Improving a minibinder against a PfkB carbohydrate kinase

The target is a carbohydrate kinase PfkB domain-containing protein from Pseudomonadota.

Target sequence: MRAFVLGNYMNANFLYVDRLPVAGESLAATRHFQEHGGKGLNLAVGLHRLGVTVDLLMAVGQDEAGKAVTRRLAEEGINTDWVLTLGPTSGYGVGFIAPDGRNFLAAHLGANALLNSDHVNQACKVFFAADWVVAQFEIRIR

Starting binder sequence: MRVTTRIDFNGAEIIYEYDDDGDYQIILRKNKKKKKDDKELLKLFVKAFEEMIEALANLLKKAKK

Modelled complex:
């Protein structure tokens, strides 16, 4: 079975704070957590681990986050031929997390906004080889 | 509000789903017996993808206001 997956990459950054900041305030975080996010990315990794042959079309930037996620996918054994570097900045999000679970979240699409139908057509060979094609795109990082 | 559209093409199925929160999904399941249809399926998929991208762009314009 072969799947072609298209999706966003989001470099998700969470700052754990003692309380959510108010406008103009500067707080020191008590802890930070970063992860490679995106529903399409998570689907591709999940399918790969289940033994499905996966091709992934995903845009990353020329930044460290894009290099890191590409390296991580290659280490997992996922074909990175269609992990495209588009523009300078990968999609990223920032979250402030308070102890009671309240949060503020913001995201920037970055390279994801540059992914278009020309890229899909260029990937036609993997489209033709696939039994299933799944595109999953979201604005929210959660 | 969640919108689901189903397109059936010679035993292949395209499901396009989106909601007001900017969560978009396209699922295409092919009919292995109709391999000659793959180019037309690509056109249908690309059209669905373009509609999804336009919908995302419209949500972002709305959020800027």
């Amino acid at each position: 079975m072969r799947a072609f997956v298209l999706g966003n990459y989001m470099n998700a950054n969470f700052l754990y704070v003692d309380r959510l900041p108010v406008a103009g305030e500067s707080l020191a975080a008590t802890r930070h957590f970063q992860e490679h996010g995106g529903k399409g990315l998570n689907l591709a990794v999940g399918l790969h681990r289940l033994g499905v042959t996966v091709d992934l079309l995903m845009a990353v930037g020329q930044d460290e986050a894009g290099k890191a996620v590409t390296r991580r996918l290659a280490e997992e054994g996922i074909n990175t031929d269609w992990v495209l570097t588009l523009g300078p900045t990968s999609g990223y999000g920032v979250g402030f997390i308070a102890p009671d679970g309240r949060n503020f979240l913001a995201a920037h699409l970055g390279a994801n906004a540059l992914l278009n139908s020309d890229h899909v057509n260029q990937a036609c060979k993997v489209f033709f080889a696939a039994d299933w094609v799944v595109a999953q795109f979201e604005i929210r990082i959660r | 509000m969640r919108v689901t559209t189903r397109i059936d093409f010679n035993g292949a199925e395209i499901i396009y789903e989106y909601d007001d929160d900017g969560d978009y999904q396209i699922i295409l399941r092919k009919n292995k017996k109709k391999k000659k249809d793959d180019k037309e399926l690509l056109k249908l998929f690309v059209k669905a993808f373009e509609e999804m991208i336009e919908a995302l762009a419209n949500l972002l314009k709305k959020a800027k206001k």

All structures here are predicted, and every effect on binding is computed from them rather than measured.

1. Lys30→Glu + Lys32→Gln is predicted to diminish binding sharply relative to the starting design, the first parent. In a binder loop, Lys30 hydrogen-bonds to the target backbone at Phe127, Phe128 and Ala130, while Lys32 only grazes target Asp131. The variant cannot be placed reliably on the target. Backbone carbonyls would probably suit lysine better than glutamate, though either replacement could contribute.

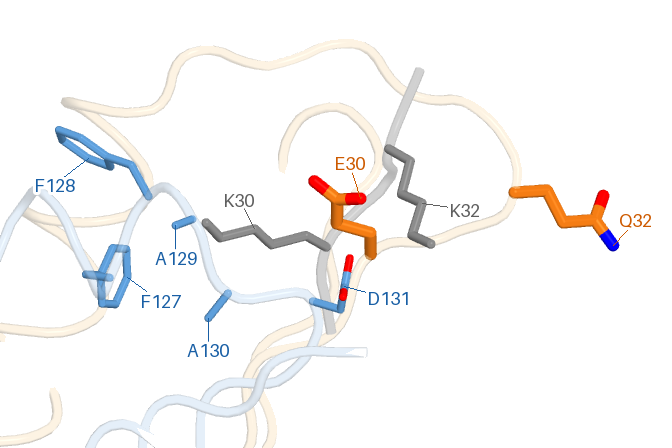
Lys30→Glu + Lys32→Gln beside target Phe127 to Asp131, with old side chains gray, new ones orange and target residues blue. In every panel, a dashed line is a polar contact in that particular model; the text follows the consensus of the predictions, so the two can differ.

2. Ile27→Val + Glu50→Gln leaves predicted binding about the same, so the parent stays. On the binder's third strand, the smaller valine still meets target Trp132 and Val134. In its helix, glutamine retains the hydrogen bond to target Ser117, which suggests that this bond needs no charge.

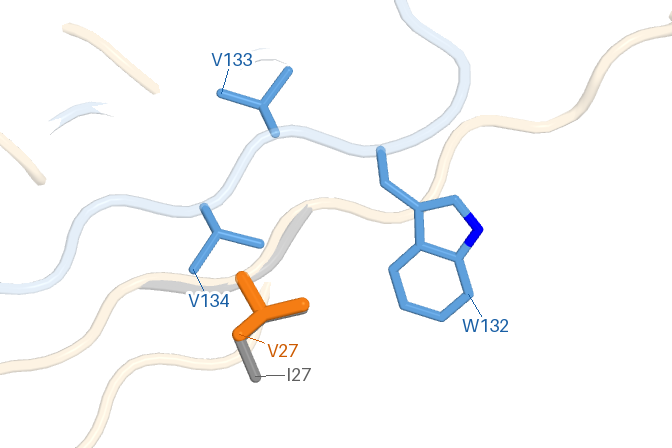
Ile27→Val beside target Trp132, Val133 and Val134.

3. Asp21→Glu + Val46→Ile makes little difference to predicted binding and is not kept. The longer loop acid preserves a salt bridge to target Arg140 and adds one to Arg142, while isoleucine in the helix reaches target Ser117 as well as Val120. Extra contacts alone do not guarantee a gain.

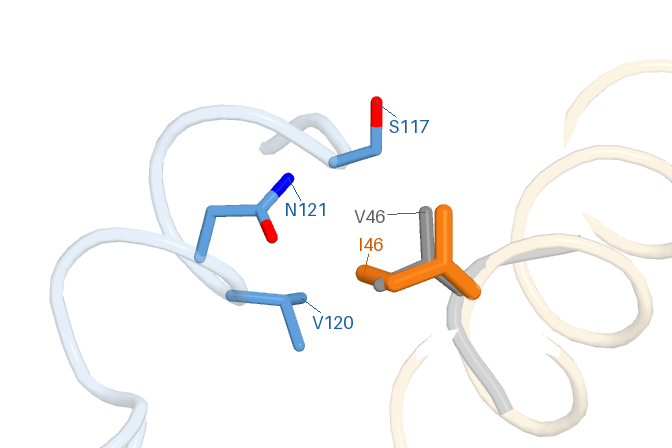
Val46→Ile near target Ser117, Val120 and Asn121.

4. Leu28→Tyr + Asp38→Ile is predicted to diminish binding greatly. In the parent, Leu28 on the third strand nestles against target Phe127 and Val133, and Asp38 in the helix leans on target Phe128. No dependable complex emerges for the variant. Tyrosine may be too bulky and polar for leucine's place, but the loss of the acid could also matter.

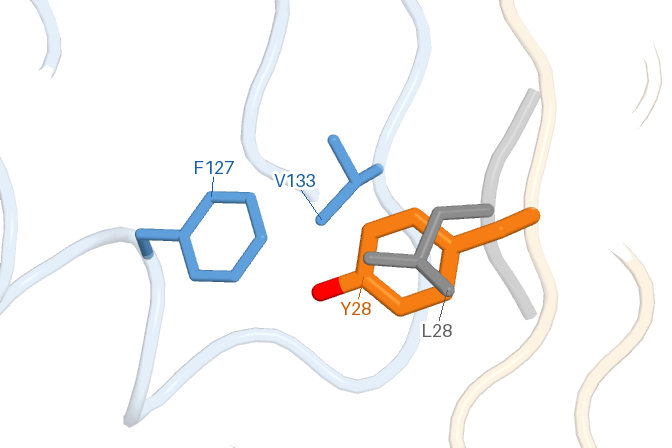
Leu28→Tyr with target Phe127 and Val133.

5. With Lys30→Thr + Phe49→His, predicted binding is much diminished, and the binder's position becomes uncertain. The parent's Phe49 extends from the helix into a patch that includes target Leu6, Leu115, Val120 and Phe137. Polar histidine plausibly fits this greasy surface poorly, while threonine is probably too short to reproduce lysine's hydrogen bonds.

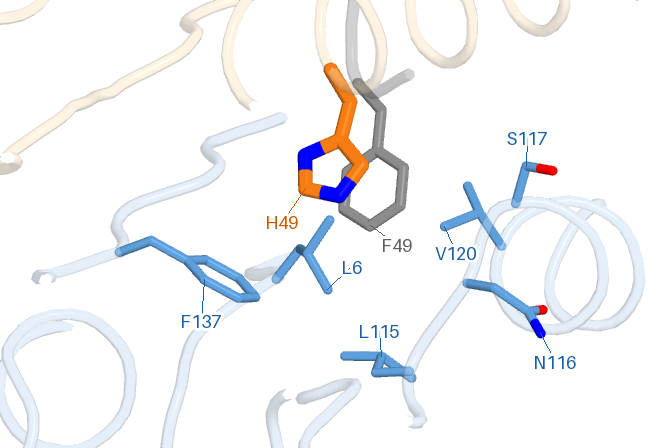
Phe49→His among target Leu6, Leu115, Val120 and Phe137.

6. Asp21→Glu + Leu60→Asp is predicted to leave binding essentially unchanged, and the parent stands. Glutamate maintains the salt bridge to target Arg140, whereas aspartate gives up most of leucine's contact with target Ile139. That contact, late in the binder's helix, seems to contribute little.

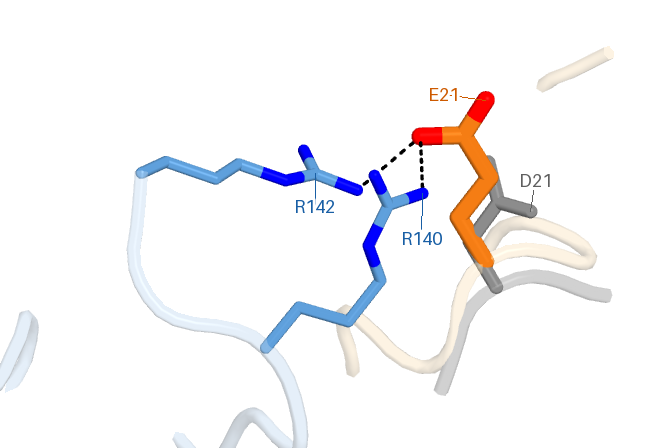
Asp21→Glu near target Arg140 and Arg142.

7. Asp21→Ser + Arg29→Pro is predicted to diminish binding severely, and yields no trustworthy bound arrangement. Serine lacks the charge that pairs with target Arg140. Proline replaces a residue lying against target Trp132 and, with its constrained backbone, may distort the third strand, which pairs with a target strand. The two effects cannot be separated here.

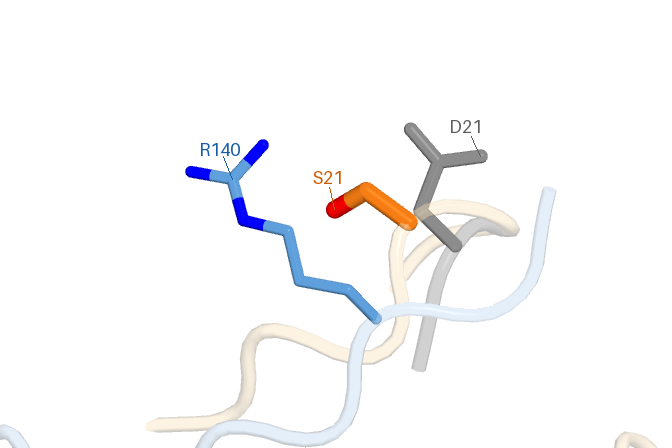
Asp21→Ser beside target Arg140.

8. Gly22→His + Asp23→Glu is predicted to diminish binding. Both third-strand positions hold their interactions: histidine keeps the backbone hydrogen bond to target Ile139 and adds packing there, and glutamate still pairs with target Lys39. However, binder Val46 and Leu59 lose touch with target Val120 and Ile139 respectively, so the added bulk may shift how the helix sits.

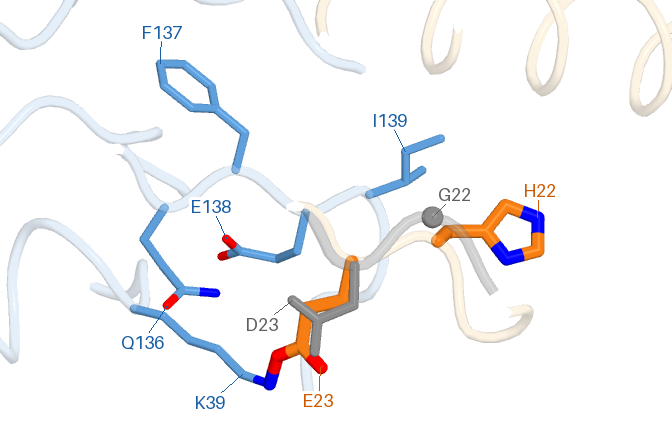
Gly22→His + Asp23→Glu near target Lys39 and Gln136 to Ile139.

9. Glu50→Asp + Leu56→Met is predicted to boost binding, and this variant becomes the parent. Where Leu56 in the helix hardly reaches target Phe137 and Ile139, the longer, flexible methionine settles against both. Aspartate preserves the hydrogen bond to target Ser117, although binder Gln25 loses its own to target Gln136. Better hydrophobic coverage is a likely explanation, but neither replacement is tested alone.

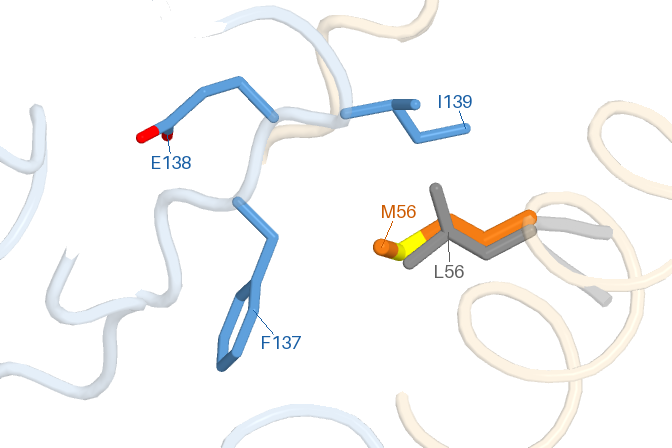
Leu56→Met beside target Phe137, Glu138 and Ile139.

10. Predicted binding holds steady with Ile53→Leu + Leu59→Tyr, which is not carried forward. Helix position 53 trades a faint contact with target Leu115 for a closer one with Asn116. Tyrosine meets target Ile139 as leucine does, and binder Tyr24 joins it there, with no evident benefit.

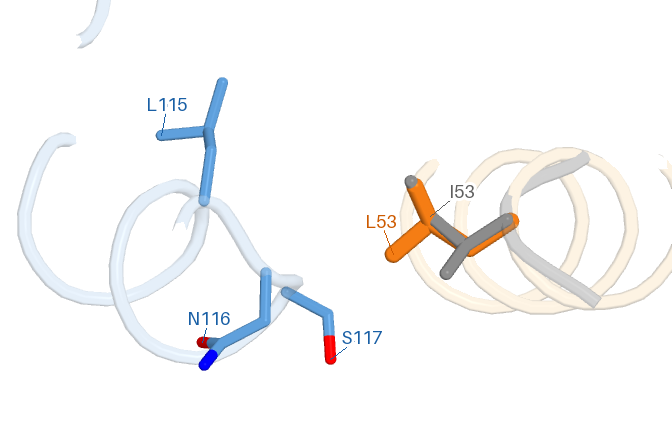
Ile53→Leu near target Leu115, Asn116 and Ser117.

11. Asp38→Asn + Leu41→Lys is predicted to diminish binding drastically. These helix positions cover target Phe128 and Phe127 respectively in the parent, and the variant finds no convincing way to sit on the target. Burying a charge in leucine's hydrophobic place could be costly, though neutralizing position 38 may share the blame.

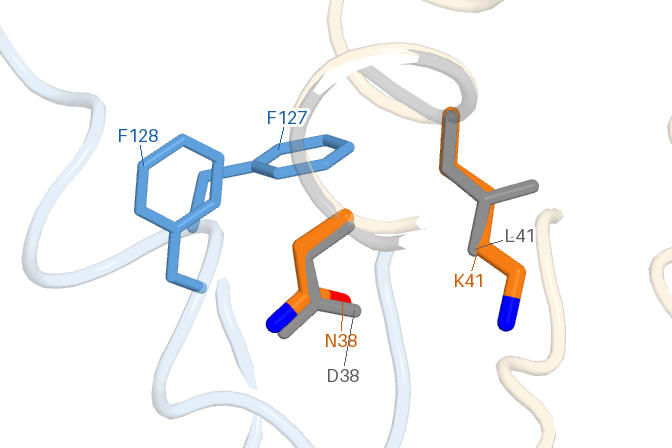
Asp38→Asn + Leu41→Lys with target Phe127 and Phe128.

12. Asp21→Glu + Lys32→Arg has no clear effect on predicted binding, and the parent is retained. In this parent, Asp21 only skims target Arg140, and glutamate is similarly loose near Arg140 and Arg142. Arginine at binder position 32 finds no lasting partner. Both loop positions appear peripheral.

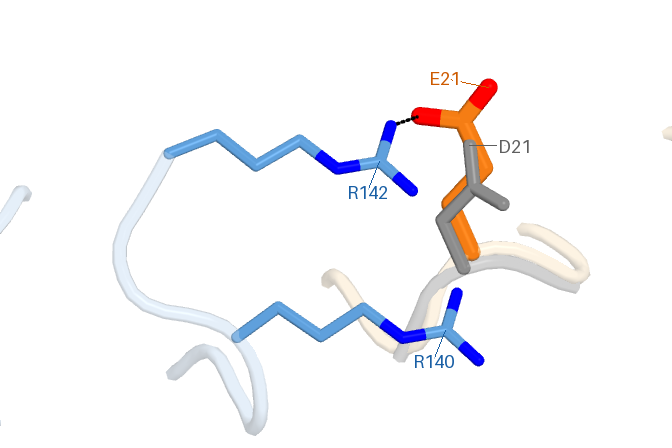
Asp21→Glu with target Arg140 and Arg142.

13. Asp23→Glu + Leu42→Met is predicted neither to boost nor to diminish binding appreciably, and is set aside. Glutamate keeps the salt bridge to target Lys39, and methionine spreads beyond target Phe127 and Phe128 to Val120, Asn121 and Cys124. Meanwhile the binder's own Lys39, Leu41 and Val46 lose their target contacts, perhaps cancelling the gain.

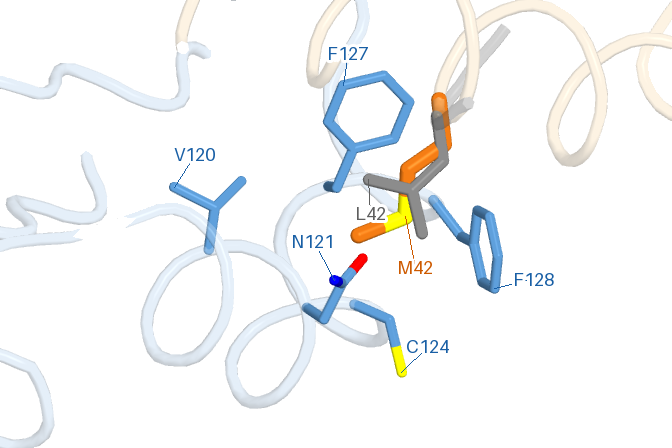
Leu42→Met among target Val120, Asn121, Cys124, Phe127 and Phe128.

14. Lys30→Asn + Lys39→Arg diminishes predicted binding. Arginine in the binder's helix touches target Phe128 just as lysine does. Asparagine keeps the main-chain hydrogen bond to target Asp131 but loses those to the backbone of Phe127, Phe128 and Ala130, along with lysine's packing. Its shorter reach is the likelier cause, and a restored hydrogen bond from binder Gln25 to target Gln136 does not compensate.

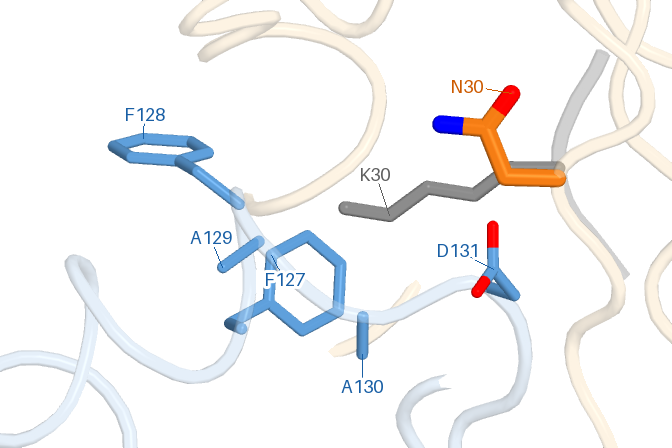
Lys30→Asn beside target Phe127 to Asp131.

15. Leu41→Ala + Phe45→Thr is predicted to diminish binding steeply, leaving the complex poorly defined. The parent's Phe45 lies among target Leu6, Val120, Phe127 and Val133, and its Leu41 also covers Phe127. Shrinking both helix side chains probably hollows out the hydrophobic core of the interface.

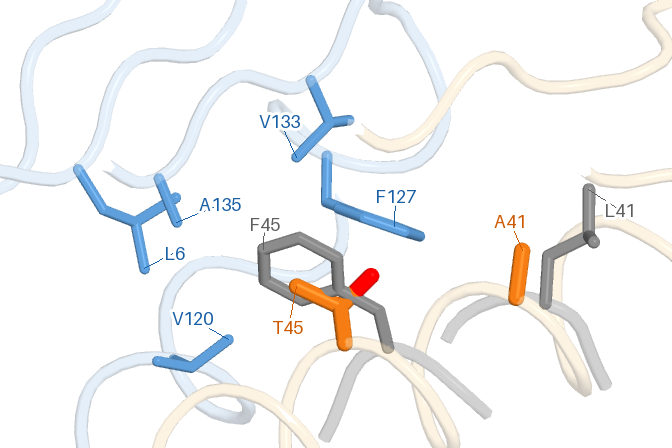
Leu41→Ala + Phe45→Thr near target Leu6, Val120, Phe127, Val133 and Ala135.

16. For Gln25→Glu + Ile26→Val, the prediction is greatly diminished binding. On the third strand, glutamate still touches target Gln136, while valine keeps the backbone hydrogen bond to target Ala135 but no longer fits snugly against it. Binder Lys30 also loses packing with target Asp131, as binder Asp21 moves closer to target Arg140. These modest shifts do not explain so large a drop.

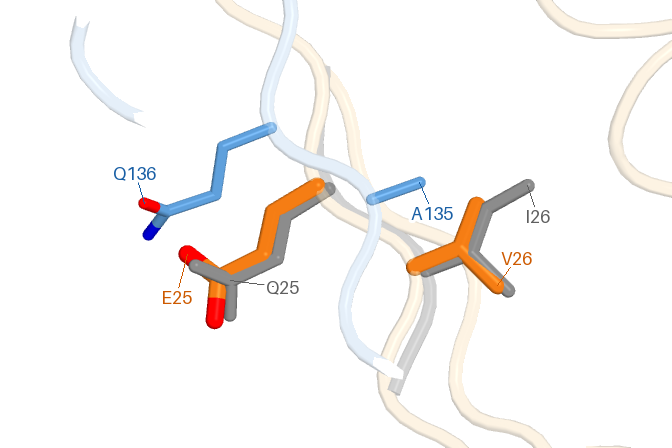
Gln25→Glu + Ile26→Val beside target Ala135 and Gln136.

17. Ile14→Leu + Asp38→Glu is predicted to boost binding, and both replacements are kept. Position 14, on the binder's second strand, has no persistent target contact before or after. Glutamate rests against target Phe128 as aspartate does, while binder Lys39 loses its contact there. The contacts leave the gain unexplained, although better internal packing or glutamate's greater preference for helices might contribute.

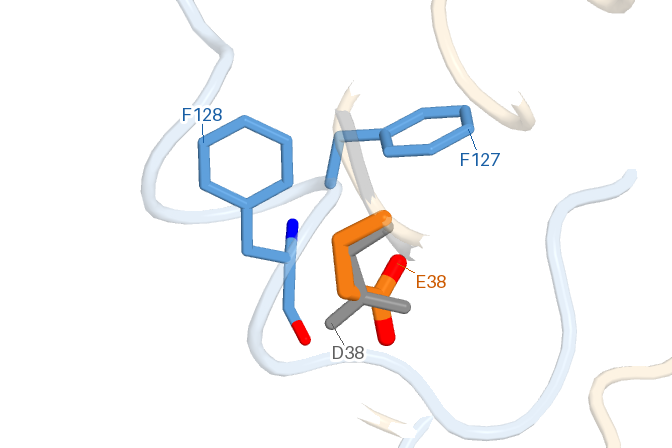
Asp38→Glu near target Phe127 and Phe128.

The best design is variant 17, which carries Ile14→Leu + Asp38→Glu + Glu50→Asp + Leu56→Met. Together these are predicted to boost binding greatly over the starting design, and the interface is modelled with confidence.

Final binder sequence: MRVTTRIDFNGAELIYEYDDDGDYQIILRKNKKKKKDEKELLKLFVKAFDEMIEAMANLLKKAKK

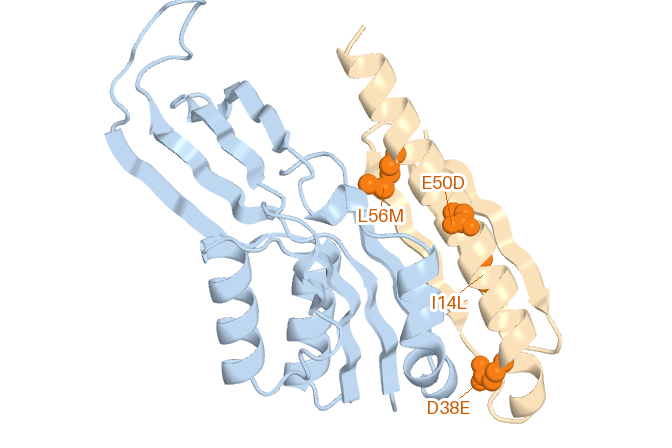
The whole final complex, with the target pale blue, the binder pale orange and side chains that differ from the start as orange spheres.

Against this target, the predictions favor a binder that pairs a strand with the target's backbone and covers the neighboring hydrophobic surface with a helix. Binder Gly22, Tyr24, Ile26, Leu28 and Lys30 supply the backbone pairing, and the long, positive Lys30 side chain appears suited to the end of the target helix around Phe127 and Phe128. The favored hydrophobic face has aromatic rings at binder positions 45 and 49, aliphatic side chains at 26, 28 and 41, and methionine at 56 reaching target Phe137 and Ile139. Around it, the best designs keep acids at binder positions 23 and 38, and a hydrogen-bonding partner for target Ser117 at 50.

Conservative changes at binder positions 21, 27, 42, 46 and 53 appear tolerated, as do larger ones at 59 and 60. The predictions disfavor variants that replace Lys30, put small or polar residues in the hydrophobic core, or introduce proline or extra bulk at positions 22, 28 and 29 of the pairing strand. They also disfavor Gln25→Glu + Ile26→Val. Because the replacements come in pairs, each preference at a single position remains an inference.